# Redesigning a minibinder against a Rieske iron-sulfur subunit

A lone phenylalanine, set on a strand among acidic side chains, was the most distinctive residue of this binding site. Nearby ran a loop of asparagine, cysteine and histidine. The target was the Rieske iron-sulfur subunit of the cytochrome bc1 complex from Actinomycetota, and the binder was a 70-residue helical protein. However plausible they seem, all structures and binding effects described here were computed, and none was measured.

Target sequence: MSAVGGAGGGRTAVADVDASAPVGTVVPAELDGLPVTVVRHEGGWVVVDDECTHAACPFGADGEVFDGHVLACNCHGSEFDLRTGEVLLGPAERALTVRALAVVEGRLVVAGDGPADRP

Starting binder: QNEIPEEQVEIMIHMAHRNIKKSGKKLSEEEVKEIIRKGYLVMRRYYLQGKEFPVIFKASMGRVRELLAQ

This is the structural model for those sequences.
């Protein structure tokens, strides 16, 4: 699996994700050598750690998007808001860490400190 | 008495409604109830066999999705 290099000023590219994929796309990926899950929701692309905070089921295999922004774990039915990481429905009790991804030159990169979308 | 915990049934019903909505099908209230009932019957069958909840839940939602694909 080859990593797709991010260019622009220290941004980290997320490997093997097609930036044109539709809302509801849930794809296992790798970020800095660690398993993560990339999700397309109605507000954009995000990346979360691969493990559900309830019982560590992998979102890459067991995650599903509903209502455009809800990530459900199909092991026990926990639900999370992809916009914030907050738990919407237990049994999970801990929020997800959600990191926004930007599309730069057809590639997904971790957003935030880059100049592309901020003044 | 070996009843499925109410909270697990509520999770199943909630997820069935999510799947029905995601399917885009225009279903009557009676059709929705029947799909949920059939999902529940699968859940109860697996529960009585002593299966763990993730297995039960996935089997139930498998039935719901199968019915929505017809």
């Amino acid at each position: 699996m080859s990593a797709v290099g991010g260019a622009g000023g220290g941004r980290t590219a997320v490997a093997d994700v097609d930036a044109s994929a539709p809302v509801g796309t849930v794809v296992p990926a790798e970020l800095d050598g660690l398993p993560v899950t990339v999700v397309r929701h109605e507000g954009g692309w995000v990346v979360v750690d691969d493990e559900c905070t309830h019982a560590a089921c992998p979102f890459g295999a067991d995650g599903e998007v509903f209502d455009g922004h809800v990530l459900a774990c199909n092991c026990h039915g926990s639900e999370f808001d992809l916009r914030t990481g907050e738990v919407l429905l237990g049994p999970a009790e801990r929020a997800l860490t959600v990191r926004a991804l930007a599309v730069v030159e057809g590639r997904l990169v971790v957003a935030g400190d880059g100049p592309a979308d901020r003044p | 008495q070996n009843e499925i915990p109410e909270e697990q049934v509520e999770i199943m019903i909630h997820m069935a409604h999510r799947n029905i909505k995601k399917s885009g099908k225009k279903l009557s209230e009676e059709e929705v109830k029947e799909i949920i009932r059939k999902g529940y019957l699968v859940m109860r069958r697996y529960y009585l066999q002593g299966k763990e909840f993730p297995v039960i839940f996935k089997a139930s939602m498998g039935r719901v999705r199968e019915l929505l694909a017809q």

From binder helix 1, Met15, Arg18, Asn19 and Lys22 surrounded that phenylalanine, target Phe66. From helix 3, Phe53, Pro54 and Phe57 covered the loop around target His76. Each variant was compared with its parent sequence, the best design up to that point. Replacements always refer to the binder.

## Arg18Trp and Phe53Thr

Arg18Trp with Phe53Thr was predicted to be strongly deleterious. Arg18 had lain against target Phe66 and formed salt bridges with target Asp67 and Glu79, while Phe53 had touched target His76. The variant could not be placed reliably, but tryptophan lacks the charge needed to keep those bridges.

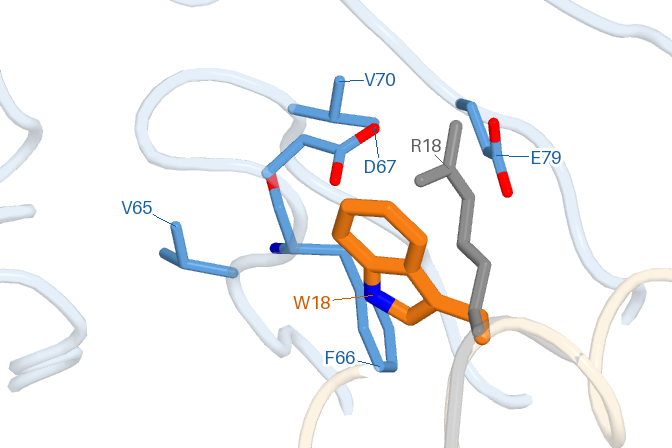
Arg18Trp overlaid on the parent pose, with the old side chain gray, the new one orange, and target residues including Phe66, Asp67 and Glu79 blue. Only one of the repeated predictions is pictured each time, with dashes for its possible hydrogen bonds; a bond that most other predictions lack is treated as absent in the text.

## Arg18Val and Lys58Arg

By the model, Arg18Val with Lys58Arg made binding far less likely. Lys58 had paired with target Asp62, as arginine might also do, so the short, uncharged valine was the more natural suspect. With paired replacements and an uncertain pose, this remained an inference.

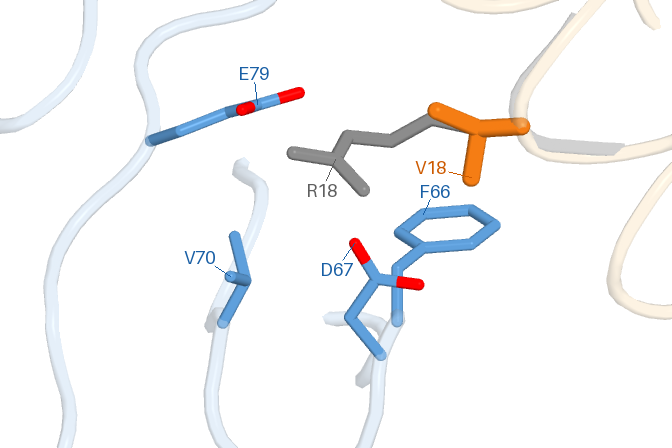
Arg18Val overlaid on the parent pose beside target Phe66, Asp67 and Glu79.

## Phe53Asn and Arg65Leu

A large deleterious effect was predicted for Phe53Asn with Arg65Leu, and no dependable complex emerged. A small polar group replaced the ring beside target His76, and leucine could not retain the salt bridge from Arg65 to target Glu64. Either loss might have mattered.

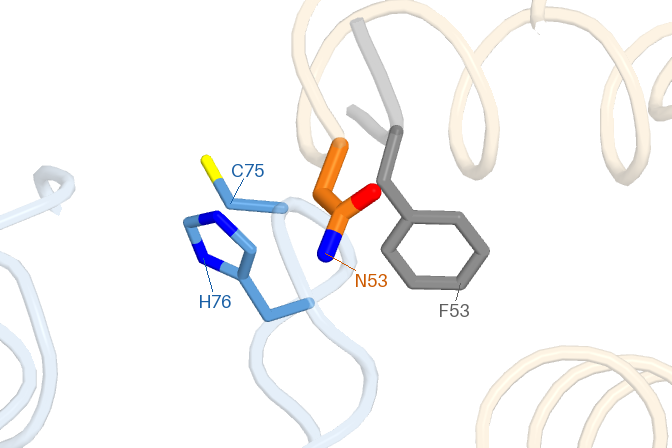
Phe53Asn beside target Cys75 and His76.

## Arg18Leu

Arg18Leu alone was predicted to be deleterious. Its pose was unresolved, but leucine offers hydrocarbon without charge, suggesting that nonpolar surface near target Phe66 could not make up for the bridges to the neighbouring acids.

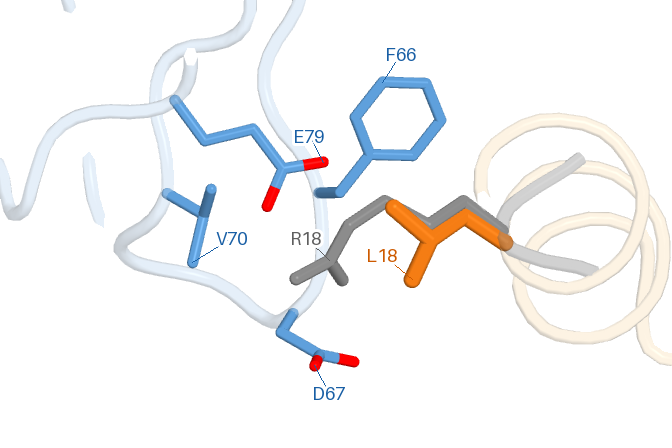
Arg18Leu overlaid on the parent pose near target Phe66, Asp67 and Glu79.

## Arg18Gln and Lys22Met

The variant carrying Arg18Gln and Lys22Met was much less likely to bind, by the model. Lys22 had bridged to target Glu64 and hydrogen-bonded to the backbone of target Val65. No reliable placement was found, plausibly because both replacements removed positive charge facing an acidic surface.

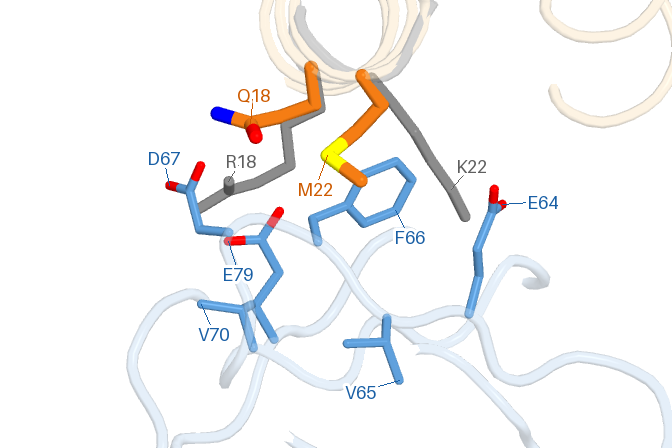
Arg18Gln and Lys22Met overlaid on the parent pose near target Glu64, Phe66 and Glu79.

## Phe53Val and Arg65Lys

Phe53Val with Arg65Lys was predicted to be beneficial, and both entered the parent sequence. Valine still touched target His76, and lysine kept the bridge to target Glu64. Elsewhere, binder Met15 shifted from target Phe66 to Asn74, which binder Phe57 no longer reached. Nonpolar and positive character were preserved, but the contacts did not clearly explain the gain.

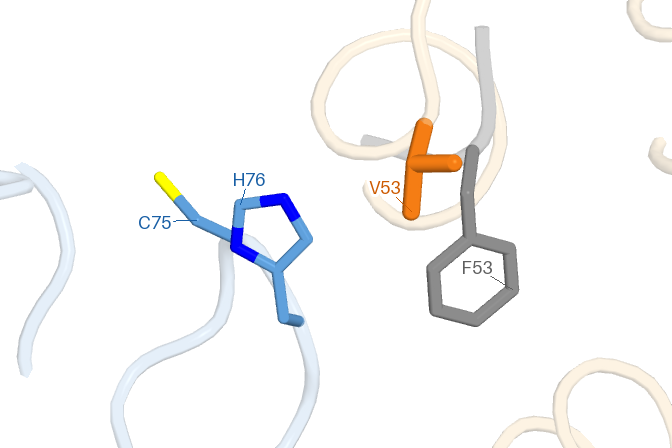
Phe53Val beside target Cys75 and His76.

## Pro54Thr and Phe57Tyr

The model rated Pro54Thr with Phe57Tyr as strongly deleterious. Both original residues had rested against target His76, and Pro54 also against target Cys75. Added hydroxyl groups may have suited this close packing poorly, though there was no trustworthy pose to check.

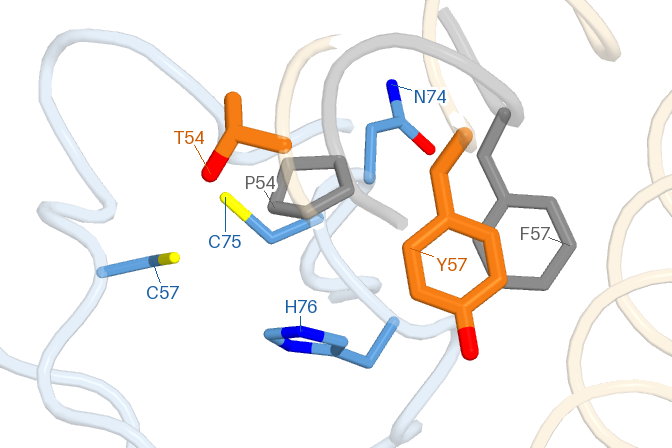
Pro54Thr and Phe57Tyr near target Asn74, Cys75 and His76.

## His14Tyr and Met15Phe

With His14Tyr and Met15Phe, modelled binding became far less likely. His14 had hydrogen-bonded to target Glu79 and touched target Leu89, while Met15 had met target Asn74. The larger rings may have crowded this area, but their placement was uncertain.

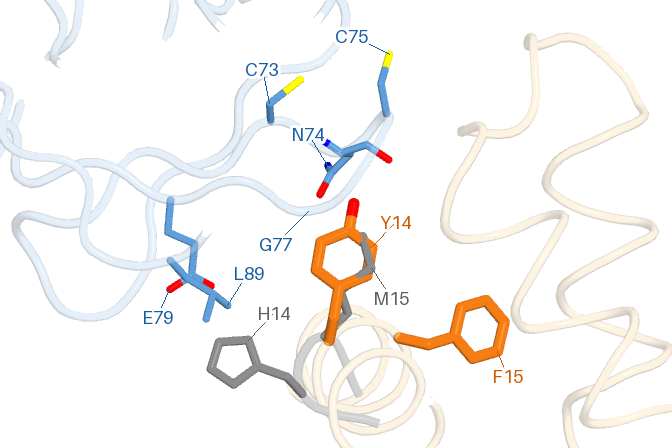
His14Tyr and Met15Phe overlaid on the parent pose near target Asn74, Glu79 and Leu89.

## Met15Arg

Met15Arg was predicted to be strongly beneficial and was carried forward. Methionine had only touched target Asn74. Arginine hydrogen-bonded to that residue and to the backbone of target Cys73 and Gly77, formed a salt bridge with target Glu79, and lay against target Phe66. The gain probably came from its guanidinium group, which can donate hydrogen bonds in several directions while balancing a nearby acid.

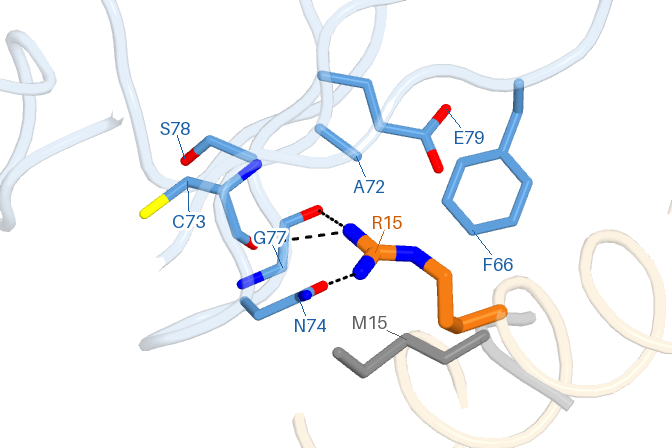
Met15Arg among target Phe66, Cys73, Asn74, Gly77 and Glu79.

## Arg18Leu with Arg15 present

In this parent sequence, Arg18Leu was predicted to be strongly deleterious. Leucine kept contact with target Phe66 but lost target Val70 and the bridge to target Glu79. Binder Arg15 apparently had not made Arg18 redundant, although they shared an acidic partner.

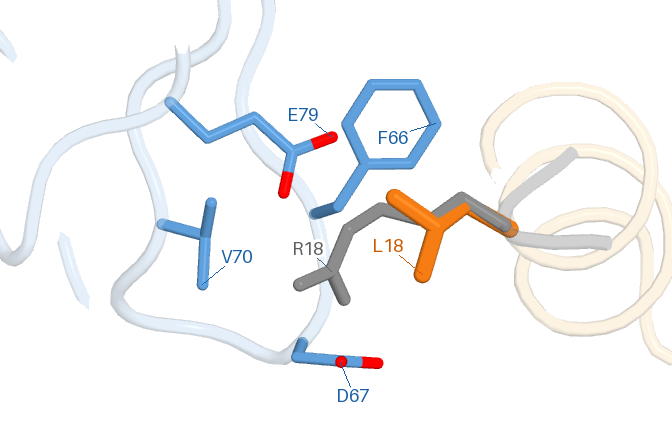
Arg18Leu beside target Phe66, Val70 and Glu79.

## Lys21Arg and Lys22Met

Lys21Arg with Lys22Met left the design much less likely to bind, by the model, and without a settled pose. Arginine could in principle have kept the bridge from Lys21 to target Asp67. Methionine could not reproduce the polar bonds of Lys22, making it the likelier cause.

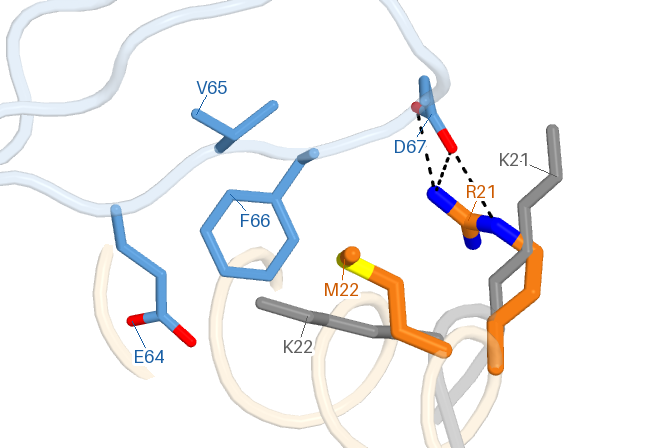
Lys21Arg and Lys22Met near target Glu64, Val65, Phe66 and Asp67.

## Phe57Trp

The prediction for Phe57Trp was strongly deleterious. The larger ring retained target Cys75 and Gly77 but exchanged target Asn74 for His76, and binder Lys58 also lost target Asn74. The extra bulk may have disturbed how helix 3 sat on the loop.

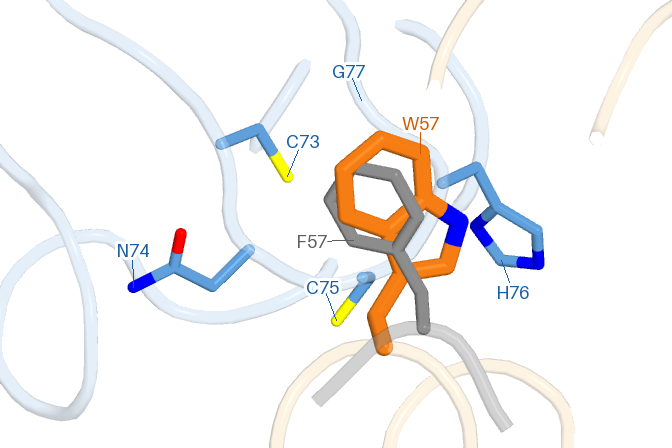
Phe57Trp against target Asn74, Cys75, His76 and Gly77.

## Gln8Arg and Gly62Ala

Gln8Arg with Gly62Ala was more likely to bind, by the model, and became the parent sequence. Gln8, on helix 1, had lacked a steady partner, whereas arginine lay against target His76 and hydrogen-bonded to its backbone. Binder Phe57 also regained that histidine. Binder position 62 made no lasting target contact before or after, though alanine may have steadied helix 3.

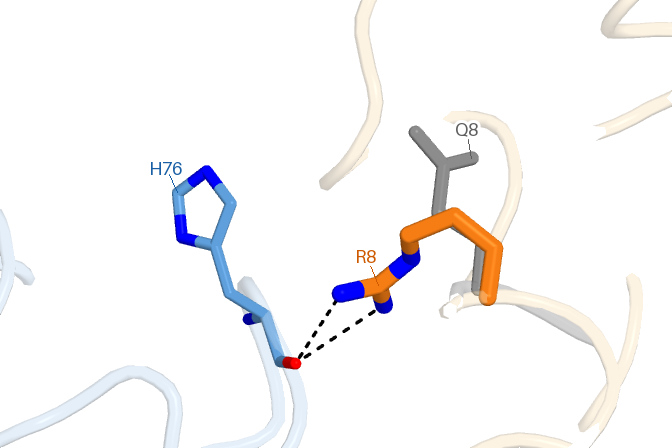
Gln8Arg beside target His76.

## Lys22Leu and Lys58Pro

Together, Lys22Leu and Lys58Pro were predicted to be highly deleterious. The lysines had bridged to target Glu64 and Asp62, respectively, and neither substitute carried charge. Proline may also have distorted helix 3, although the complex could not be modelled with confidence.

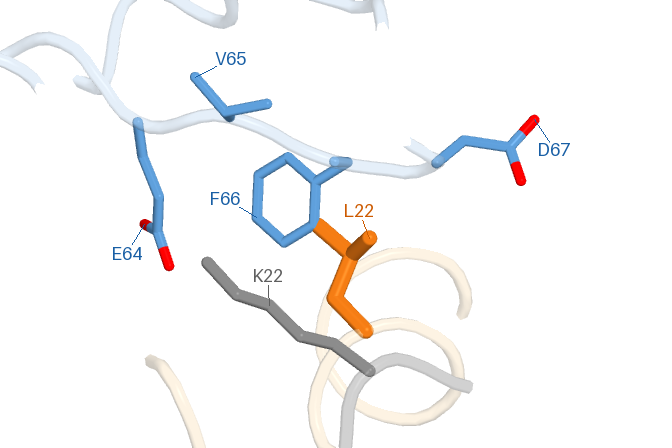
Lys22Leu overlaid on the parent pose near target Glu64, Val65 and Phe66.

## Arg8Ala

Arg8Ala was predicted to be deleterious. Alanine lost the packing and backbone hydrogen bond at target His76, and binder Phe57 lost its contact there too. Because binder Ala62 remained, this variant supported a contribution from Arg8 itself.

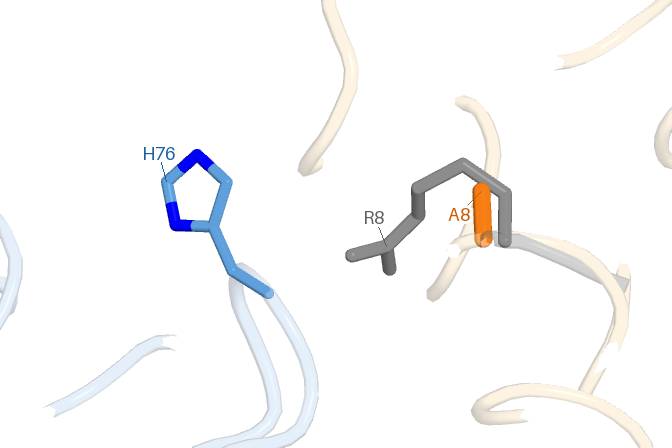
Arg8Ala beside target His76.

## Asn19Ser and Val53Leu

Binding was far less likely, by the model, after Asn19Ser and Val53Leu. Serine might have fallen short of target Phe66, or leucine might have crowded target His76. Without a credible pose, these explanations could not be separated.

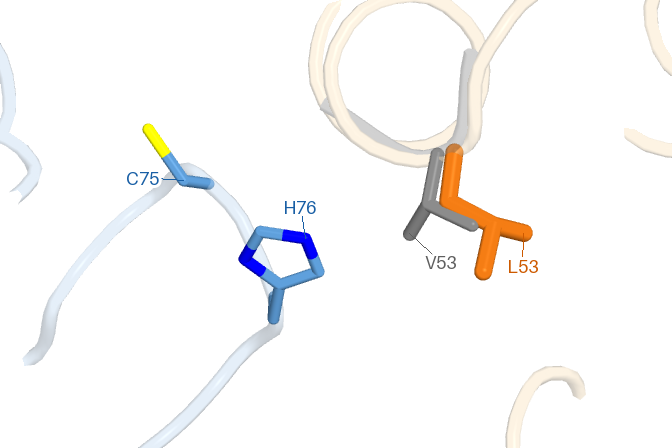
Val53Leu overlaid on the parent pose near target Cys75 and His76.

## Val53Leu and Phe57Trp

Combining Val53Leu with Phe57Trp was predicted to be strongly deleterious. Leucine kept target His76 and tryptophan added target Cys75. However, binder Arg15 lost its hydrogen bond to target Cys73 while gaining packing at Gly77, and binder Lys58 lost target Asn74. Added bulk seemed to come at the expense of neighbouring interactions.

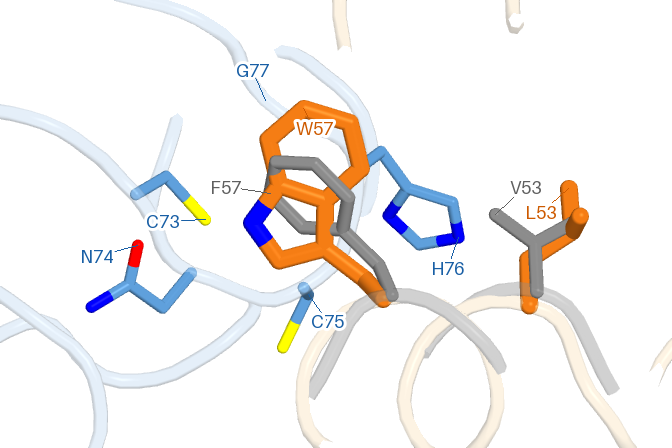
Val53Leu and Phe57Trp near target Cys73, Asn74, Cys75 and His76.

## Met12Phe and Asn19Thr

Met12Phe with Asn19Thr was predicted to be roughly neutral and was not retained. Neither residue at binder position 12 engaged the target steadily. Threonine only grazed target Phe66, and binder Lys58 lost target Asn74, suggesting that these contacts could loosen at little cost.

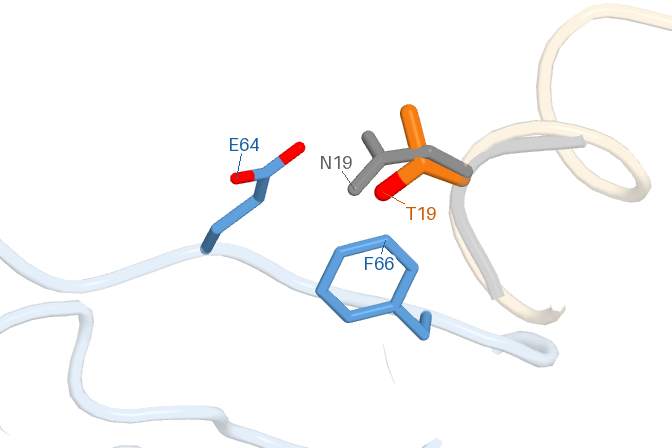
Asn19Thr near target Glu64 and Phe66.

## Arg18Lys and Lys58Tyr

The model found Arg18Lys with Lys58Tyr much less likely to bind and gave it no firm placement. Lysine kept the charge of Arg18 but lacked its broad hydrogen-bonding group for target Glu79, while tyrosine could not form the salt bridge to target Asp62. Either could have been responsible.

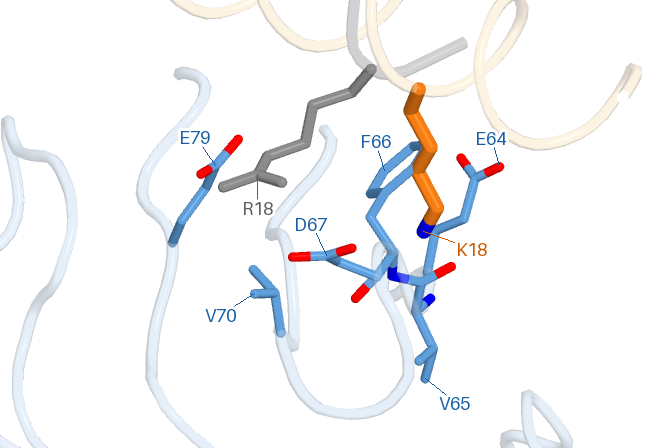
Arg18Lys overlaid on the parent pose near target Phe66, Val70 and Glu79.

## The resulting design

The best design carried Gln8Arg, Met15Arg, Phe53Val, Gly62Ala and Arg65Lys. By the model, it was far more likely to bind than the starting binder, and its interface was predicted with confidence.

Final binder: QNEIPEERVEIMIHRAHRNIKKSGKKLSEEEVKEIIRKGYLVMRRYYLQGKEVPVIFKASMARVKELLAQ

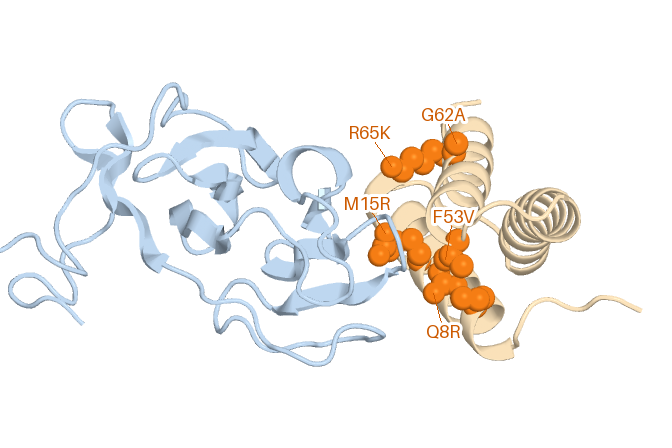
The whole final complex, with the target pale blue, the binder pale orange, and side chains that differ from the start as orange spheres.

## What this target wants from a binder

On binder helix 1, the predictions favored arginine at position 15 to reach target Glu79 and the nearby backbone, at position 18 to span target Phe66 and Glu79, and at position 8 to engage target His76. Binder His14 added a hydrogen bond to the same glutamate. Binder lysines completed the charge pairing: 21 with target Asp67, 22 and 65 with target Glu64, and 58 with target Asp62.

On helix 3, the predictions favored nonpolar side chains of restrained size, with Val53, Pro54 and Phe57 against the target loop. The clearest things to avoid were leucine in place of binder Arg18 and tryptophan at position 57. Paired replacements also argued, less directly, against removing the charges at binder positions 22, 58 and 65, or adding polar groups to the loop-facing patch at 53, 54 and 57.